The target was the Apea-like HEPN domain-containing protein from Sphingobacteriaceae.

Target sequence: MINWINQKLNVNLDPNGLESIKDFSLIWNIFERQVGGMRFTINTAEVSLSQNQFQQAEFQTCYDYFRNRYTGDAVALNRFEHLNFRPNDRQAYVRQVLEDPASSTANIVLALTIIVYRLRNNLFHGEKDMRFIDGQVDNFEQANAFLKTLLNYYP

Starting minibinder sequence: DDDFNDDSFLSEDDFRALANFFGGYADEPDPERAAFFADAESTAQEAADRLAAGESKRSVRRSLLRAARRMIEESPYGLRFAIIVFGSDLFNN

This is the structural model for those sequences.
Amino acid sequence: MINWINQKLNVNLDPNGLESIKDFSLIWNIFERQVGGMRFTINTAEVSLSQNQFQQAEFQTCYDYFRNRYTGDAVALNRFEHLNFRPNDRQAYVRQVLEDPASSTANIVLALTIIVYRLRNNLFHGEKDMRFIDGQVDNFEQANAFLKTLLNYYP
Amino acid sequence: DDDFNDDSFLSEDDFRALANFFGGYADEPDPERAAFFADAESTAQEAADRLAAGESKRSVRRSLLRAARRMIEESPYGLRFAIIVFGSDLFNN
């Protein structure tokens, strides 16, 4: 299968990156049930997340990863714009939380949740994302680690 | 299928989770993407139902490889279906 795909689409897919994306689809489903009930919305997630007292140290690695990826220079800003926020996805809020290292733990967890939600939605956004699988591997590895950590707060 | 590893293939419960994952895109405003997500959801649900009815993982996997190949040929989103369903199993023969 993979040789046919790589030739057909002119790509060179990595097995480790593909497994992380498969894992993400399953972990996201668990997260959506625990946080959003039947279906994820940012407003529903905010309400659910506000009921927890998160320990910032557990999220710091993921927060530092996405801060480094999405802030600091023009290349990072371009990556942030490619999250393709819709009007109601709180883009300005997410940017402010990533730019301010003194953000509250509650704001950090919500901003990371919104980023992971954008990564989930962008899985099906054109062919471009699939040709840059190496950059996507690290994103989904961090997203998976974040969601697993978050799920430890839910019974 | 000479290299098929039954332990690495998704279970019934995994396919029901994937059907729900694809169903999470059902409100997509682009009609072409919405049609793909509905087809992907239905395909995952049918895979789960076939496993529940006692069909072998080998048989279900073979059917899904054919479905994934058609989806790649007919849709810009077919590769994503293949990656989400198979992950690293795409490297097995």

No experiment stands behind the structures or binding outcomes described here; all were computed predictions.

## Design 1: positions 36 and 69

With methionine in place of the binder's Phe36 and tyrosine in place of its Arg69, predicted binding was weaker than for the starting design, which remained the incumbent. Met36, in helix 2, still met the target's Phe124. Tyr69, in helix 3, kept arginine's contact with target Trp4 and added Met1. Elsewhere, binder Phe91 lost target Leu13, but the mixed gains and losses implicated neither swap clearly.

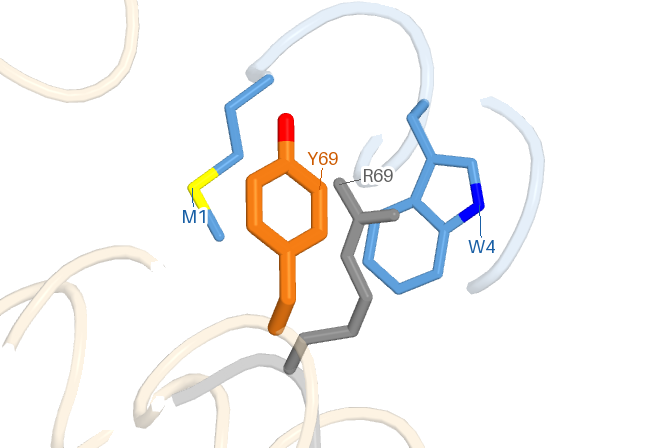
Tyrosine (orange) in place of binder Arg69 (gray), with target residues Met1 and Trp4 in blue. Each close-up shows one of several predicted models, with close polar atoms joined by dashes; the description keeps to bonds found in a majority of the models.

## Design 2: positions 20 and 84

What histidine in place of Asn20 and glutamate in place of Ile84 did was sharply reduce predicted binding. In the incumbent, Asn20 of helix 1 hydrogen-bonded to target Asn29, and Ile84 of helix 4 lay against target Ser25 and Phe124. The variant could not be placed reliably on the target, so its contacts were unknown. Burying a carboxylate beside Phe124 would probably be costly, though disturbing the asparagine's hydrogen bond could also have mattered.

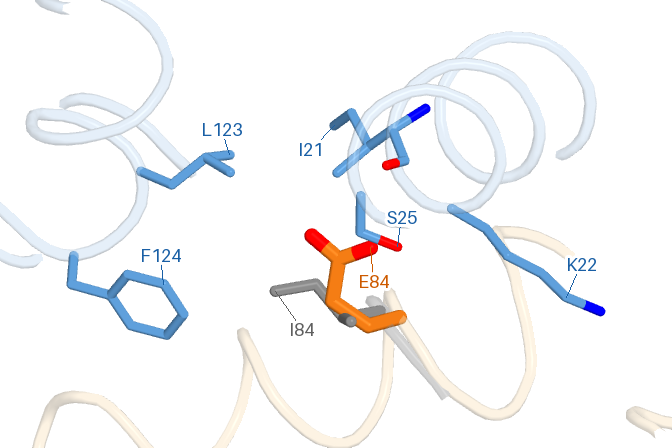
Glutamate in place of binder Ile84, superposed on the earlier design's pose, near target Ile21, Lys22, Ser25, Leu123 and Phe124.

## Design 3: positions 26 and 80

Relative to the incumbent, glycine in place of Ala26 and isoleucine in place of Arg80 made a better predicted binder, and both were carried forward. Loop position 26 had no persistent target contact before or after. Arg80, in helix 4, had hydrogen-bonded to the backbone of target Leu123 and Gly126 while touching Leu123, Phe124 and Met130. Isoleucine kept only the nonpolar contacts with Leu123 and Phe124. Perhaps those hydrogen bonds had not repaid the cost of desolvating arginine, although glycine may instead have eased the loop.

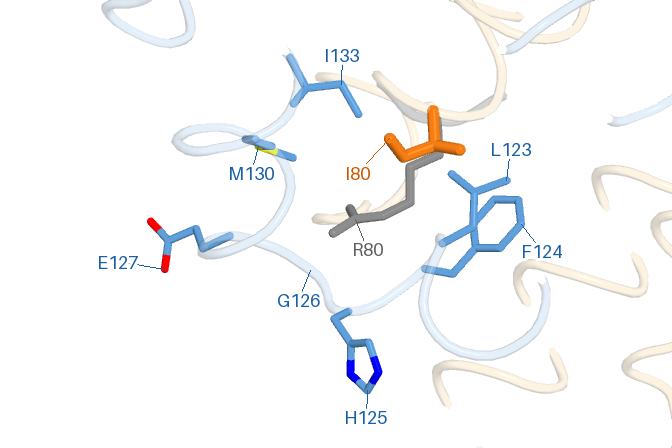
Isoleucine in place of binder Arg80, among target Leu123, Phe124, Gly126 and Met130.

## Design 4: positions 37 and 79

With tyrosine in place of Phe37 and phenylalanine in place of Leu79, modelled binding was weaker than the incumbent's. Phe37, in helix 2, had rested on target Phe124, whereas tyrosine only grazed Leu123. In helix 4, Phe79 kept target Ile5, Leu9 and Met130 but traded Leu13 for Trp4 and Lys8. Binder Phe36, Leu65 and Arg69 all lost contacts, suggesting that the larger side chains displaced their neighbours.

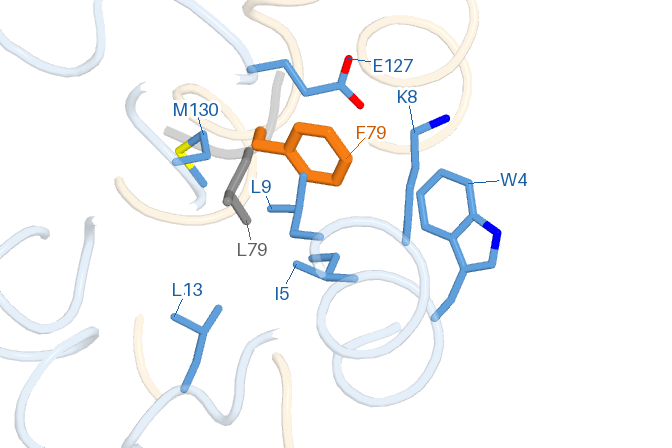
Phenylalanine in place of binder Leu79, with target Trp4, Ile5, Lys8, Leu9, Leu13 and Met130.

## Design 5: positions 79 and 90

The effect of isoleucine in place of Leu79 and tyrosine in place of Leu90 was to reduce predicted binding. Position 79 gave up target Ile5, Leu9, Leu13 and Met130 for Ile133 alone. Leu90, in the binder's C-terminal loop, had covered target Met1 and Ile5 and made a backbone hydrogen bond to Ile2; tyrosine held no lasting contact. A loosened grip on the target's N-terminal region seemed the likely cause, and either swap could have started it.

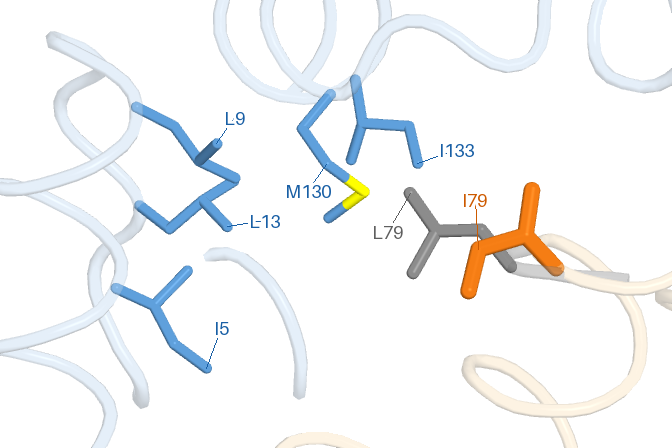
Isoleucine in place of binder Leu79, with target Ile5, Leu9, Leu13, Met130 and Ile133.

## Design 6: position 25

Relative to the incumbent, phenylalanine in place of Tyr25 gave a roughly equivalent predicted binder and was not kept. This loop residue's ring still lay against target Arg120 and Phe124, but the hydrogen bond to the Arg120 backbone was gone. That bond apparently contributed little on balance, as is common when water can satisfy the same groups.

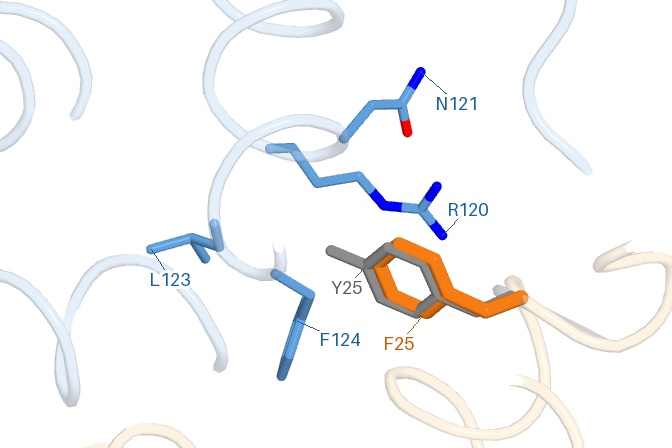
Phenylalanine in place of binder Tyr25, beside target Arg120, Asn121, Leu123 and Phe124.

## Design 7: positions 33 and 65

With aspartate in place of Arg33 and arginine in place of Leu65, computed binding was stronger, and this design became the incumbent. Arg33, in helix 2, had hydrogen-bonded to the backbone of target Phe124, while aspartate made no regular contact. Arg65, in helix 3, touched target Met1 as leucine had, and binder Phe21 lost target Phe124. These contacts did not explain the gain.

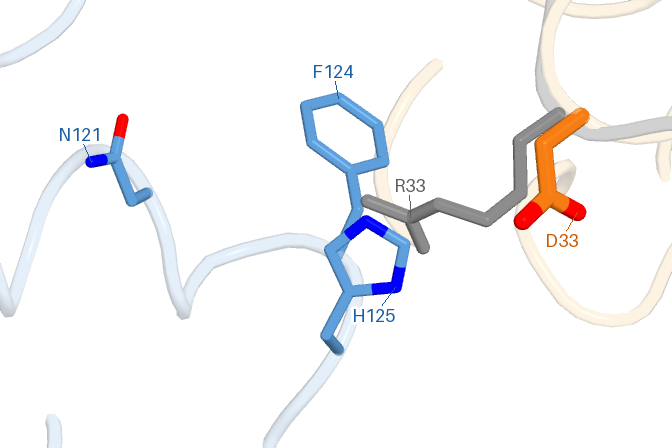
Aspartate in place of binder Arg33, with target Asn121, Phe124 and His125.

## Design 8: positions 18 and 81

What phenylalanine in place of binder Leu18 and alanine in place of Phe81 did was greatly reduce predicted binding. The helix 1 leucine had touched only target Leu26; the ring also reached Lys22 and Ser25. Position 81, in helix 4, merely brushed target Phe124 either way. Binder Phe36 lost target Phe124, and binder Ile72 lost target Leu9. The new ring may have crowded the interface, or removing Phe81 may have undermined the binder's own packing.

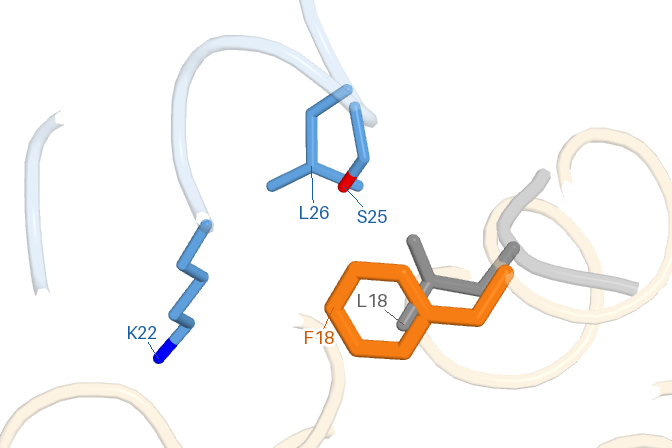
Phenylalanine in place of binder Leu18, facing target Lys22, Ser25 and Leu26.

## Design 9: positions 18 and 69

Relative to the incumbent, tyrosine in place of binder Leu18 and glutamate in place of Arg69 made a far poorer predicted binder. Tyr18 added target Ser25 to the existing Leu26 contact, and Glu69 stayed against target Trp4. Another large loss with a ring at position 18 suggested limited room there, although the charge reversal at 69 could have contributed.

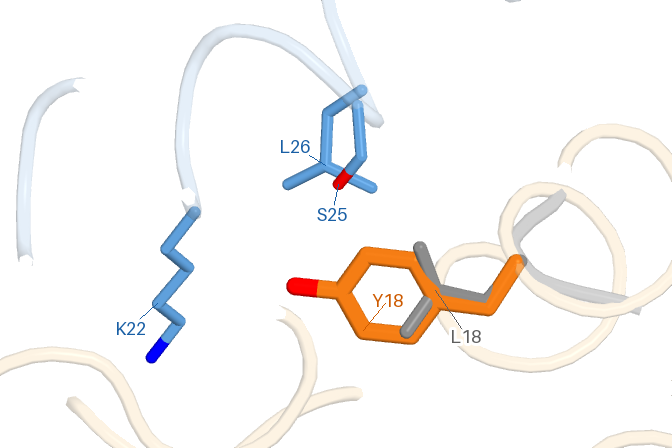
Tyrosine in place of binder Leu18, facing target Lys22, Ser25 and Leu26.

## Design 10: position 21

With histidine in place of Phe21, predicted binding was weaker than the incumbent's. From helix 1, the phenyl ring had nestled among target Ser25, Trp28, Arg120 and Leu123. Histidine retained only Arg120, to which it hydrogen-bonded, and neighbouring binder Asn20 lost its bond to target Asn29. As a lone swap, this suggested that a smaller polar ring could not replace phenylalanine's broad nonpolar surface.

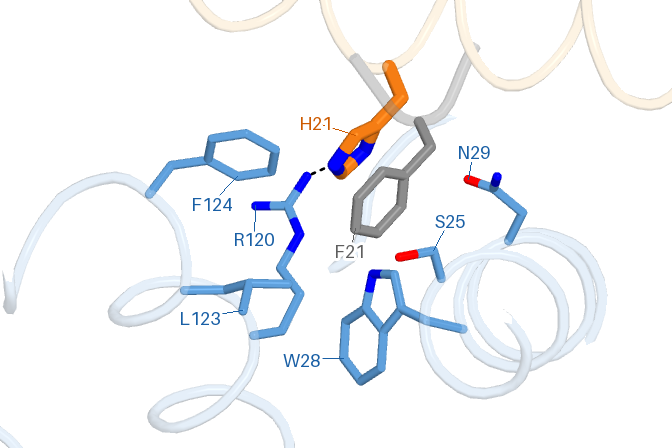
Histidine in place of binder Phe21, among target Ser25, Trp28, Asn29, Arg120 and Leu123.

## Design 11: positions 80 and 91

Glutamate in place of Ile80 and tyrosine in place of Phe91 basically left predicted binding as it was, and neither was kept. Glu80 retained target Phe124 but lost Leu123. In the C-terminal loop, Tyr91 stayed on target Ile2, Pro15 and Leu18, exchanging packing against Leu13 and Asp14 for a hydrogen bond to the Leu13 backbone. Unless the swaps offset each other, both sites tolerated polarity, so the gain in design 3 was probably more than a simple matter of removing charge.

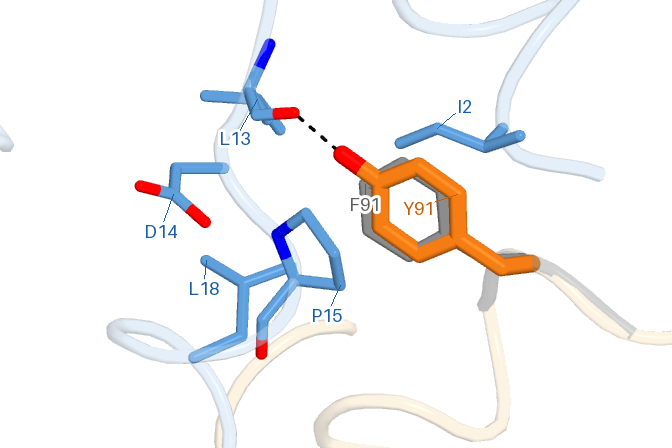
Tyrosine in place of binder Phe91, with target Ile2, Leu13, Asp14, Pro15 and Leu18.

## Design 12: position 14

Relative to the incumbent, methionine in place of binder Asp14 made a poorer predicted binder. Both side chains touched target Leu26 from helix 1. Binder Leu10 lost target Lys22, while new contacts appeared elsewhere, including a hydrogen bond from the binder's Val85 backbone to that lysine. The contacts offered no clear reason for the decline.

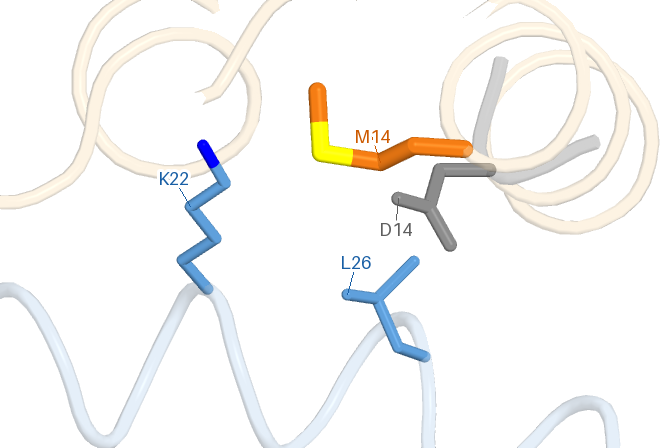
Methionine in place of binder Asp14, near target Lys22 and Leu26.

## Design 13: positions 33 and 90

With tyrosine in place of Asp33 and phenylalanine in place of Leu90, modelled binding was far weaker than the incumbent's. Tyr33 reached target Phe124, which aspartate had not. Phe90 kept target Met1 and Ile5 but lost the backbone hydrogen bond to Ile2, and adjacent binder Phe91 lost target Leu13 and Asp14. As in design 5, a ring at 90 may have unseated the tail, though Tyr33 could not be cleared of blame.

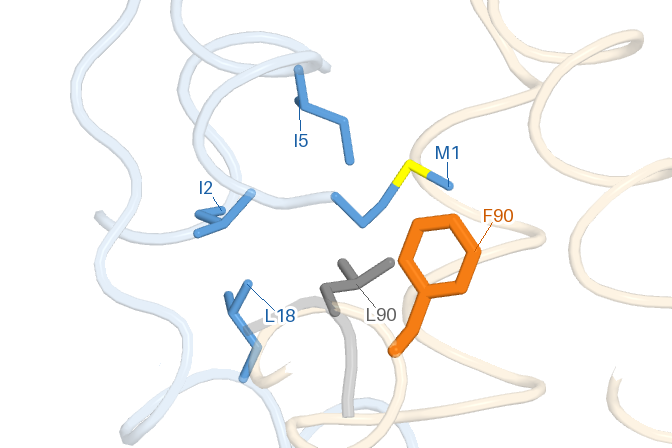
Phenylalanine in place of binder Leu90, with target Met1, Ile2, Ile5 and Leu18.

## Design 14: position 37

What leucine in place of Phe37 did was boost predicted binding, giving a new incumbent. Leucine preserved the contact with target Phe124. Meanwhile, binder Phe21 gained target Phe24, and binder Glu28 met target Arg86 and hydrogen-bonded to Asn121. The smaller side chain plausibly let the surrounding binder settle more snugly, which would also fit the poor showing of the bulkier tyrosine in design 4.

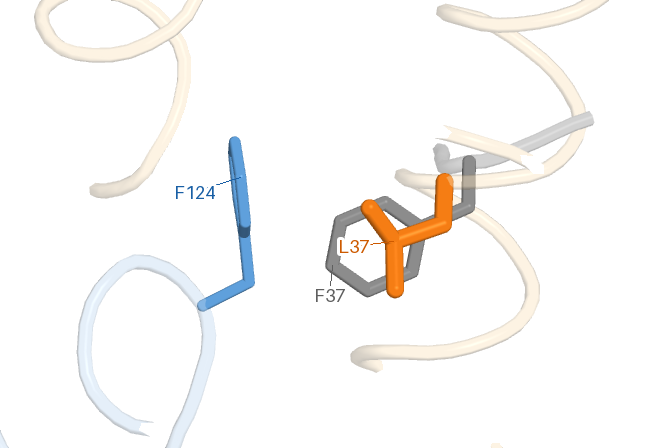
Leucine in place of binder Phe37, beside target Phe124.

## Design 15: positions 18 and 79

Relative to the incumbent, methionine in place of binder Leu18 and isoleucine in place of Leu79 made a poorer predicted binder. Met18 still touched target Leu26, and Ile79 this time kept target Ile5, Leu9, Leu13 and Met130. With the partners unchanged, any explanation was conjectural: methionine costs more to immobilize, and β-branched isoleucine suits a helix less well than leucine.

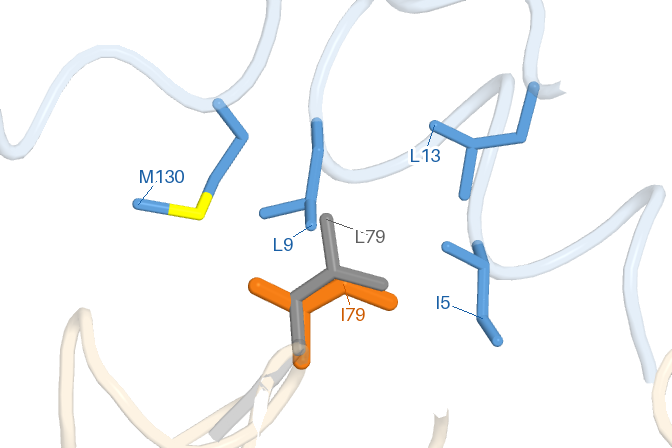
Isoleucine in place of binder Leu79, with target Ile5, Leu9, Leu13 and Met130.

## The resulting binder

Design 14 was the best overall, predicted to bind far better than the start and with a confidently modelled interface. It carried Gly26, Asp33, Leu37, Arg65 and Ile80, of which only Leu37 was tested alone.

Final sequence: DDDFNDDSFLSEDDFRALANFFGGYGDEPDPEDAAFLADAESTAQEAADRLAAGESKRSVRRSLRRAARRMIEESPYGLIFAIIVFGSDLFNN

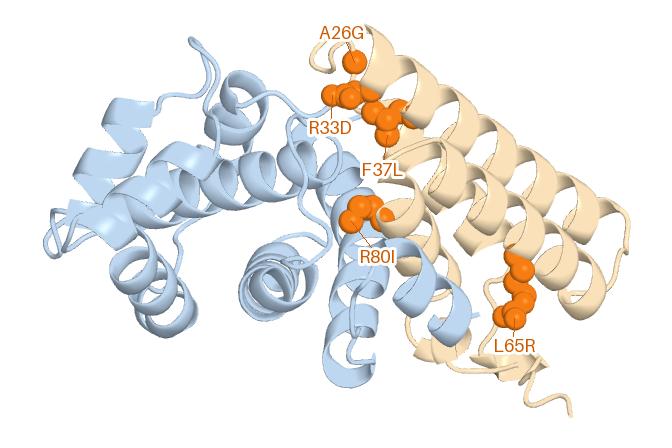
The whole final complex, with the target pale blue, the binder pale orange and side chains differing from the start as orange spheres.

The predictions favored a largely nonpolar interface with closely fitted side chains. Binder Phe22, Tyr25, Phe36, Leu37, Tyr77, Ile80 and Ile84 surrounded target Phe124, while binder Phe21 lay against target Trp28 and Arg120. Here the models preferred phenylalanine at 21 and leucine at 37, and accepted either tyrosine or phenylalanine at 25. Isoleucine served well at 80, though glutamate appeared tolerable. Binder Asn20, Glu28 and Ser88 supplied hydrogen bonds to target Asn29, Asn121 and Glu19, respectively.

Binder Ile72, Leu79, Ile83, Leu90 and Phe91 covered the target's hydrophobic N-terminal region, with the Leu90 backbone bonded to target Ile2. On the less certain evidence of paired swaps, the predictions favored keeping leucine at binder positions 18, 79 and 90, and avoiding aromatic rings there or a carboxylate at 84. Added bulk or an extra hydrogen bond was no reliable route to stronger predicted binding.